Student: The target is the glycine cleavage system H protein from Crustacea.

Target sequence: MTHNLVCVRRIFASIIQTKSLGRLQEQRRSFTASSFLAARLFTPKHEWVDIDGKIGTVGISDHAQQSLGDIVYCQLPNAGQELSQSGECGALESVKAASEVYSPVSGKVIEKNSACEDSPGLINTSCYGEGWLFKIELAKPEETKELMSEEKYLEFLATQE

Starting minibinder: DDDDDDERRREYLEQLEILEAKLRLMERRIAKMGGSGSEEYKKEEKRYKAFEQYYYKILAKLQ

All structures and outcomes here are computed predictions, with no experimental test behind them.

Is p.Leu19Ile + p.Lys32Ala in the binder favourable or unfavourable for binding?

Tutor: Favourable, by prediction, so this variant becomes the baseline. In helix 1, Ile19 rests against target Val95 as leucine did, while position 32 has no steady contact before or after. Binder Lys22 gains a salt bridge to target Glu93, and binder Arg47 stops packing against that glutamate. Isoleucine's branching may fit the valine better, but neither substitution is tested alone.

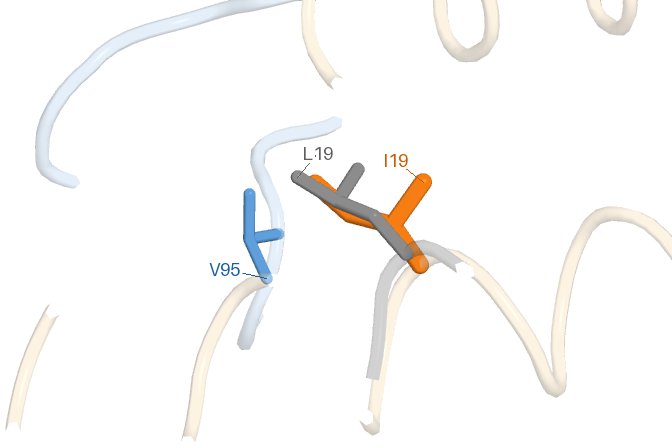
The p.Leu19Ile substitution beside target Val95, with the old side chain gray, the new one orange and the target blue. Each close-up shows one of several predicted models, with close polar atoms joined by dashes; the text counts only contacts that most of the models share.

Student: Which binds more tightly, p.Lys43Glu + p.Phe51Leu or the baseline?

Tutor: The baseline, by a large predicted margin. In helix 2, Phe51 covers target Val72, Glu93 and Ser94, whereas the smaller leucine reaches only Val72. Glu43 keeps the contact with target Gln75 and adds a hydrogen bond to target Tyr73, and the binder shifts position. Losing the broad aromatic face plausibly outweighs that new bond.

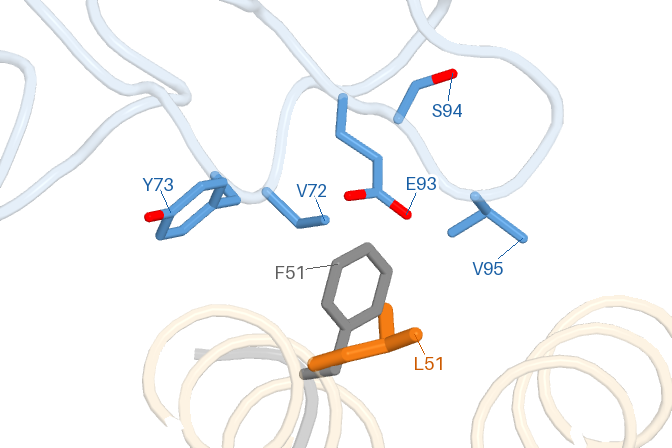
The p.Phe51Leu substitution with target Val72, Tyr73, Glu93, Ser94 and Val95.

Student: Is the interaction likely to be reinforced by p.Gly35Asp + p.Lys43Arg + p.Ala50Asp + p.Leu59Ala?

Tutor: Yes, it is predicted to be reinforced, and all four enter the baseline. Asp50 touches target Val72 as well as Tyr73, which alanine already reached. Arg43 still meets target Gln75, and positions 35 and 59 make no steady contact. Binder Lys46 gains a hydrogen bond to the backbone of target Glu117, and binder Phe51 now meets Tyr73. Fuller packing along helix 2 may explain the gain, though no single substitution can be credited.

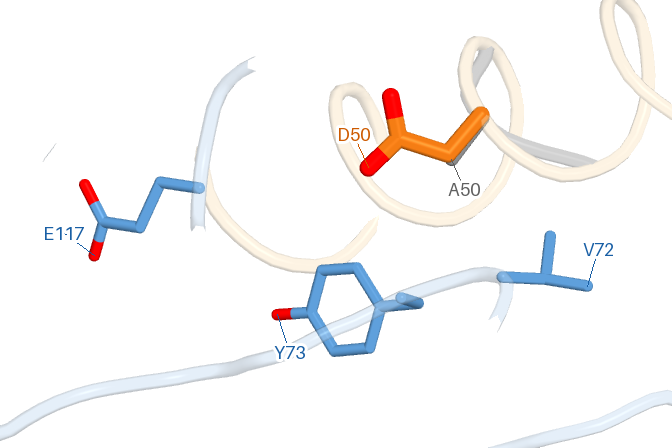
The p.Ala50Asp substitution with target Val72, Tyr73 and Glu117.

Student: I'm deciding whether to order p.Ser36Pro + p.Gln53Ala. Does it bind better or worse?

Tutor: Neither; predicted binding is about the same, so the baseline stays. Position 36 in the loop and position 53 in helix 2 have no lasting target contact in either form, although the binder sits somewhat differently.

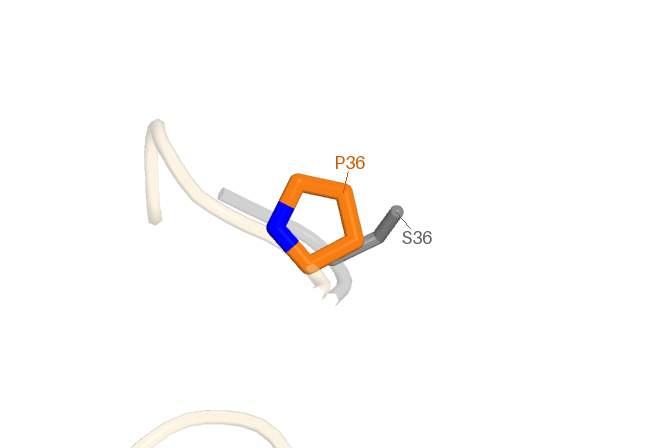
The p.Ser36Pro substitution, with no target residue near enough to draw.

Student: Evaluate p.Asp3Met + p.Glu17Arg + p.Leu25Ala + p.Tyr56Ala: better binder, worse binder, or equivalent?

Tutor: Equivalent in the model, and not carried forward. None of these helical positions steadily engages the target before or after. Binder Phe51 loses its contact with target Tyr73, suggesting that this particular contact is dispensable.

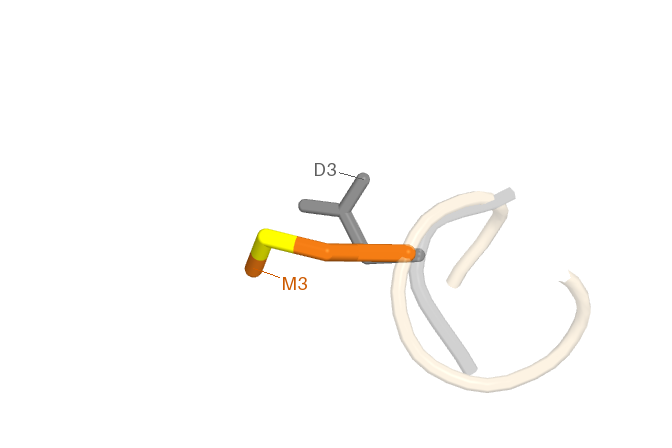
The p.Asp3Met substitution, with the old binder laid onto the new pose and no target residue nearby.

Student: Is p.Gln15Leu + p.Lys22Arg + p.Asp50Glu + p.Phe51Trp favourable or unfavourable?

Tutor: Strongly unfavourable, by prediction. In the baseline, Gln15 and Lys22 flank target Val95, while Asp50 and Phe51 share target Val72 and Tyr73. The variant cannot be placed reliably, so its contacts are unknown. Enlarging neighbours 50 and 51 together might crowd the target's strand.

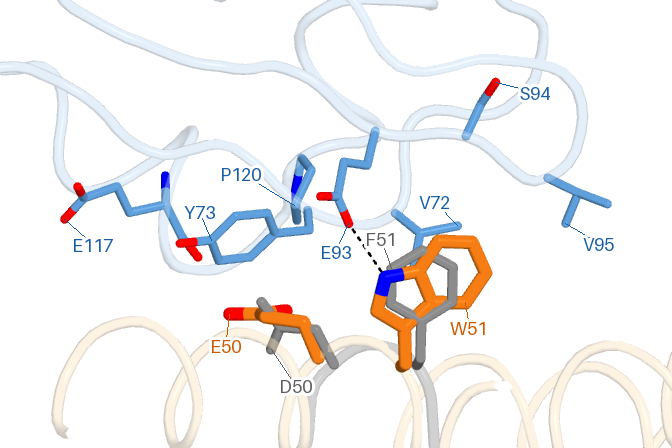
The p.Phe51Trp + p.Asp50Glu substitutions among target residues including Val72, Tyr73 and Glu93.

Student: Compare p.Gln15Glu + p.Ile18Val + p.Phe51Lys + p.Tyr54Asp with the baseline. Which binds more tightly?

Tutor: The baseline is expected to bind far more tightly. Its Tyr54 hydrogen-bonds to target Asp70 and lies against target Val72 and Val95, with binder Gln15 and Ile18 also meeting Val95. No dependable arrangement emerges for the variant. Replacing two aromatic rings with charges probably strips cover from the valines, and Asp54 could repel target Asp70.

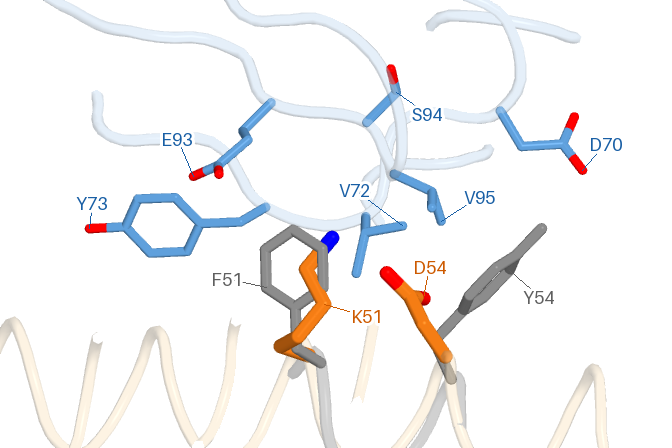
The p.Phe51Lys + p.Tyr54Asp substitutions laid onto the baseline pose, near target Asp70, Val72, Glu93 and Val95.

Student: Is p.Ile19Asp + p.Arg47Tyr + p.Asp50Thr + p.Tyr54Met likely to reinforce the interaction?

Tutor: No, the model has it badly undermined, with no trustworthy placement. Asp19 would bring a charge to where isoleucine meets target Val95. Tyr47 cannot reproduce arginine's salt bridge to target Glu93, and Met54 lacks a hydroxyl to offer target Asp70. Any of these could hurt, obscuring the effect of Thr50.

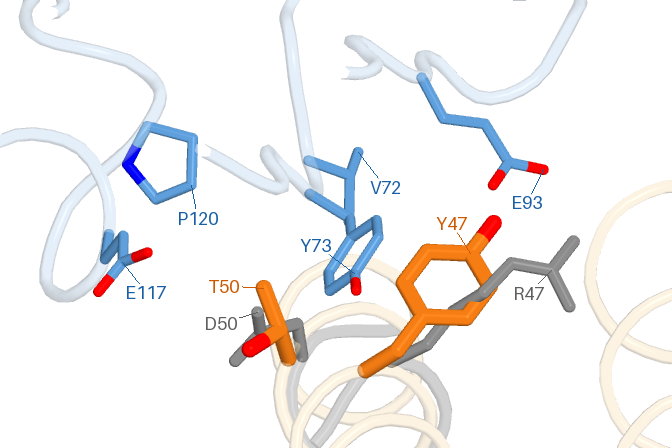
The p.Arg47Tyr + p.Asp50Thr substitutions laid onto the baseline pose, near target Val72, Tyr73 and Glu93.

Student: Should I order p.Glu14Tyr + p.Gln15Phe + p.Ile18Met + p.Arg47Ile? Does it bind better or worse?

Tutor: Worse; predicted binding drops sharply. The substitutions remove the binder's side of two salt bridges, Glu14 to target Lys96 and Arg47 to target Glu93. They also add bulk to helix 1, where Gln15 and Ile18 meet target Val95. Lost charge pairing and crowding are both plausible, but the variant's position is too uncertain to tell.

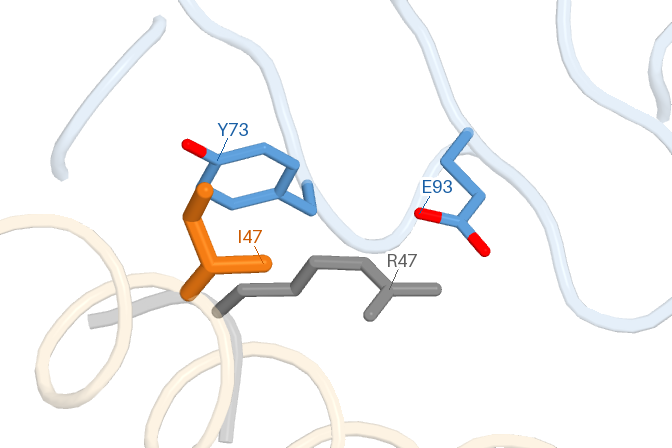
The p.Arg47Ile substitution laid onto the baseline pose, with target Tyr73 and Glu93.

Student: How does p.Gln15Met + p.Ile19Leu rate: better, worse, or equivalent?

Tutor: A worse binder, as modelled. Both positions touch target Val95 before and after, so the contacts don't explain the decline. The result agrees with the earlier hint that isoleucine suits position 19, but Met15 could equally be responsible.

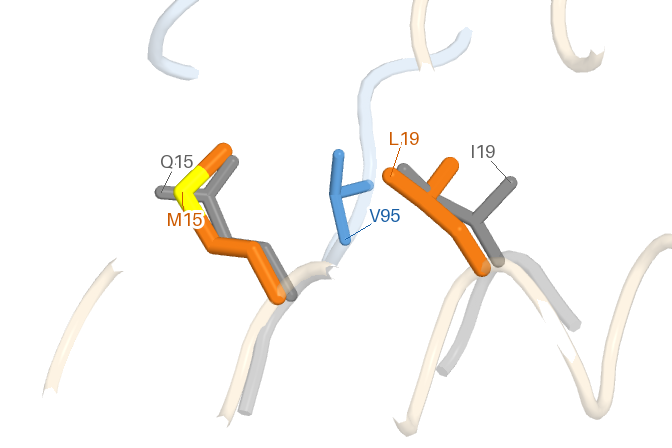
The p.Ile19Leu + p.Gln15Met substitutions beside target Val95.

Student: Would p.Ile19Pro + p.Arg43Lys + p.Asp50Glu + p.Phe51Leu be favourable or unfavourable?

Tutor: Very unfavourable in the prediction, which finds no convincing way to dock it. Proline lacks a backbone amide hydrogen and may distort helix 1 where Ile19 meets target Val95. Leu51 again removes the ring spanning target Val72 and Glu93. The changes at 43 and 50 preserve charge, but their effects can't be separated out.

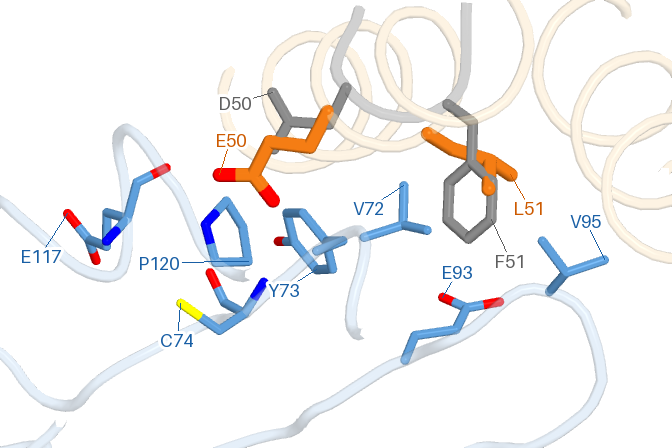
The p.Phe51Leu + p.Asp50Glu substitutions laid onto the baseline pose, near target Val72, Tyr73 and Glu93.

Student: Between p.Glu14Asp + p.Gln15Ser + p.Arg47His + p.Phe51His and the baseline, which binds more tightly?

Tutor: The baseline, by a wide computed margin. The shorter Asp14 loses the salt bridge to target Lys96, and Ser15 only grazes target Val95. Both histidines hydrogen-bond to target Glu93, but the Arg47 salt bridge is gone, and His51 misses target Tyr73 and Ser94. Binder Lys22 trades its packing on Val95 for hydrogen bonds to the target backbone, and binder Lys46 leaves Tyr73. The new hydrogen bonds apparently cannot repay the lost packing and charge pairs.

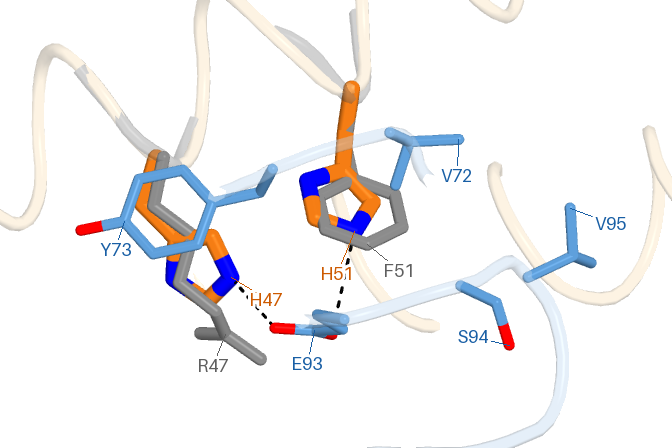
The p.Phe51His + p.Arg47His substitutions with target Val72, Tyr73, Glu93, Ser94 and Val95.

Student: Is the interaction likely to be reinforced by p.Gln15His + p.Arg43Tyr + p.Lys46Asn + p.Asp50Asn?

Tutor: No, it is predicted to be greatly undermined. Lys46 lies against target Tyr73 and Glu117 and bonds to the latter's backbone, whereas Asn46 scarcely reaches Tyr73. His15 and Asn50 keep their predecessors' partners, and Tyr43 adds Tyr73, but the binder shifts and its Phe51 loses that tyrosine. Shortening residue 46 is a reasonable suspect.

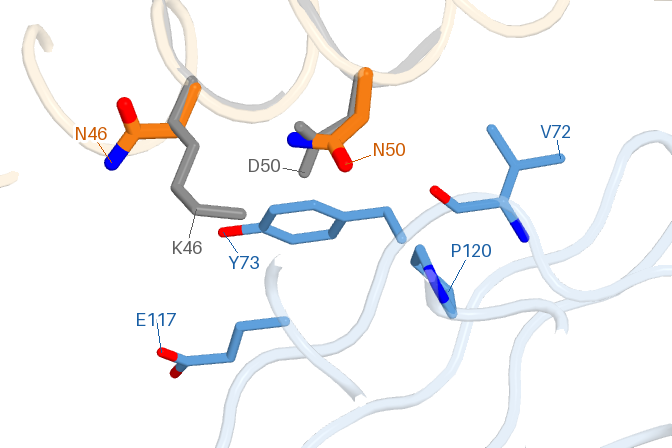
The p.Asp50Asn + p.Lys46Asn substitutions, with the old binder laid onto the new pose, near target Val72, Tyr73 and Glu117.

Student: If I order p.Glu14Lys + p.Ile18Trp + p.Asp50Glu + p.Phe51Leu, should I expect better or worse binding?

Tutor: Much worse, according to the model, and its contacts can't be assigned. Lys14 would face target Lys96 with a like charge, and Trp18 may be too large for isoleucine's place against target Val95 and Lys96. Glu50 and Leu51 also recur from earlier poor variants, always alongside other substitutions.

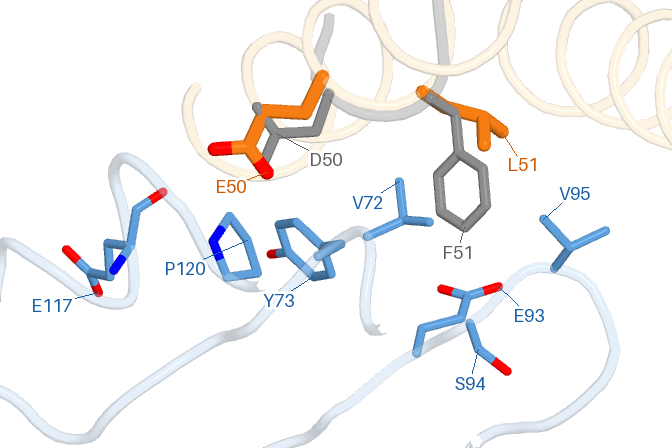
The p.Phe51Leu + p.Asp50Glu substitutions laid onto the baseline pose, near target Val72, Tyr73, Glu93 and Ser94.

Student: Evaluate p.Ile18Ala + p.Asp50Ser: better, worse, or equivalent?

Tutor: A worse binder, by prediction. Ala18 loses target Lys96 and only brushes target Val95, while Ser50 retains target Val72 and Tyr73. In the binder, Glu14 loses its salt bridge, Gln15 leaves Val95 and Lys46 leaves Tyr73, although Phe51 picks up Val95. This suggests that isoleucine's bulk helps seat helix 1 on the target loop.

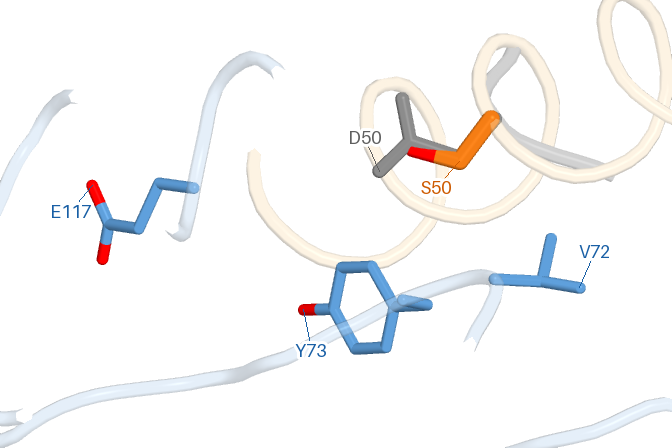
The p.Asp50Ser substitution with target Val72, Tyr73 and Glu117.

Student: Is p.Arg28Glu + p.Asp50Met favourable or unfavourable?

Tutor: Neither; it looks neutral in the model, so the baseline stands. Position 28 has no steady contact either way. Met50 keeps target Val72 and exchanges target Tyr73 for Pro120, while binder Lys46 gains a salt bridge to target Asp118. A negative charge at 50 therefore seems unnecessary.

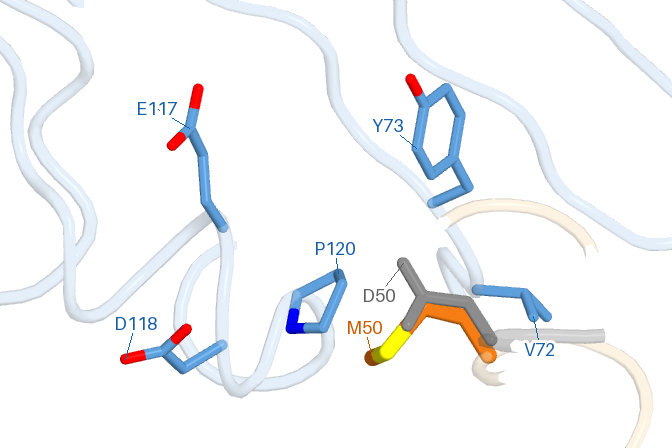
The p.Asp50Met substitution with target Val72, Tyr73, Glu117, Asp118 and Pro120.

Student: Which holds the target more tightly, p.Lys22Trp + p.Lys46Phe + p.Arg47Val + p.Phe51His or the baseline?

Tutor: The baseline, and the predicted gap is large. Its Lys22 and Arg47 both pair with target Glu93, and its Lys46 bonds to the backbone of target Glu117. Hydrophobic replacements cannot supply those positive charges, and His51 offers a smaller, more polar ring. This remains inference, since the variant has no well-defined bound position.

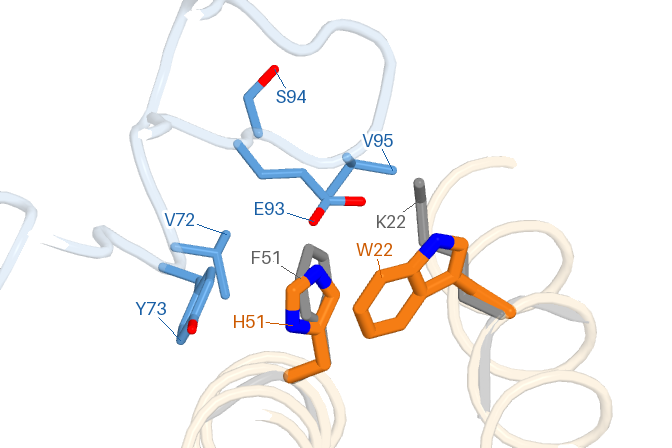
The p.Lys22Trp + p.Phe51His substitutions laid onto the baseline pose, near target Val72, Glu93 and Val95.

Student: Is p.Arg43Tyr + p.Lys46Ala + p.Arg47Lys + p.Asp50Ala likely to reinforce the interaction?

Tutor: No, it is expected to undermine it severely. Lys47 preserves the salt bridge to target Glu93, and Tyr43 adds target Tyr73. However, Ala46 loses target Glu117 and hardly meets Tyr73, and Ala50 gives up target Val72. On helix 1, Glu14 and Lys22 lose their salt bridges and Ile18 leaves target Lys96. Trimming helix 2 may loosen the whole interface, though both variants with Tyr43 fare badly, so it could share the blame.

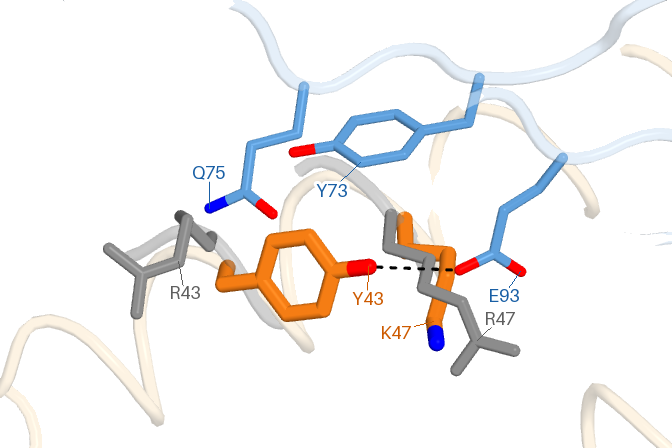
The p.Arg43Tyr + p.Arg47Lys substitutions with target Tyr73, Gln75 and Glu93.

Student: Which design comes out best overall?

Tutor: The one carrying p.Leu19Ile + p.Lys32Ala + p.Gly35Asp + p.Lys43Arg + p.Ala50Asp + p.Leu59Ala. It is predicted to bind better than the starting design, with a confidently modelled interface.

Final sequence: DDDDDDERRREYLEQLEIIEAKLRLMERRIAAMGDSGSEEYKREEKRYKDFEQYYYKIAAKLQ

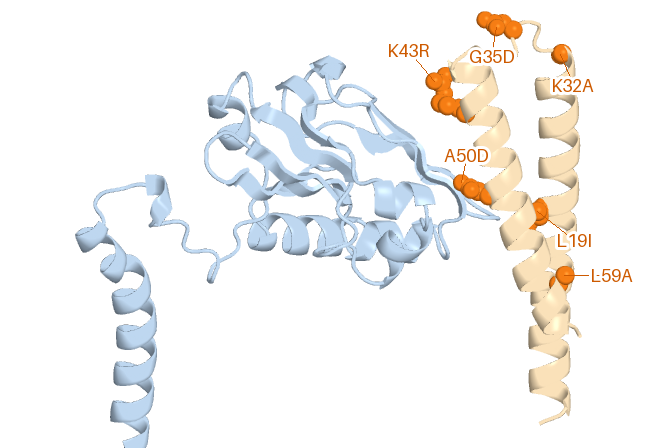
The final complex, with the target pale blue, the binder pale orange and side chains that differ from the start as orange spheres.

Student: What does this target want from a binder?

Tutor: The predictions favour close packing around target Val72, Tyr73 and Val95, bordered by complementary charges. On binder helix 1, that means Gln15 and branched hydrophobic Ile18 and Ile19 against Val95, with acidic Glu14 facing target Lys96 and basic Lys22 facing target Glu93.

On helix 2, they favour aromatic Phe51 across target Val72, Glu93 and Ser94, and Tyr54 with its hydroxyl at target Asp70. Long basic side chains complete the surface: Arg43 at target Gln75, Lys46 at target Tyr73 and Glu117, and Arg47 at target Tyr73 and Glu93. Position 50 appears to accept aspartate or methionine, both of which reach Val72.

Because substitutions come in groups, these individual preferences are inferred. The predictions argue against replacing the rings at 51 and 54, shortening 18 or 46, putting a charge or proline at 19, and removing the partners of target Glu93 and Lys96. Changes confined to positions outside the interface make little predicted difference.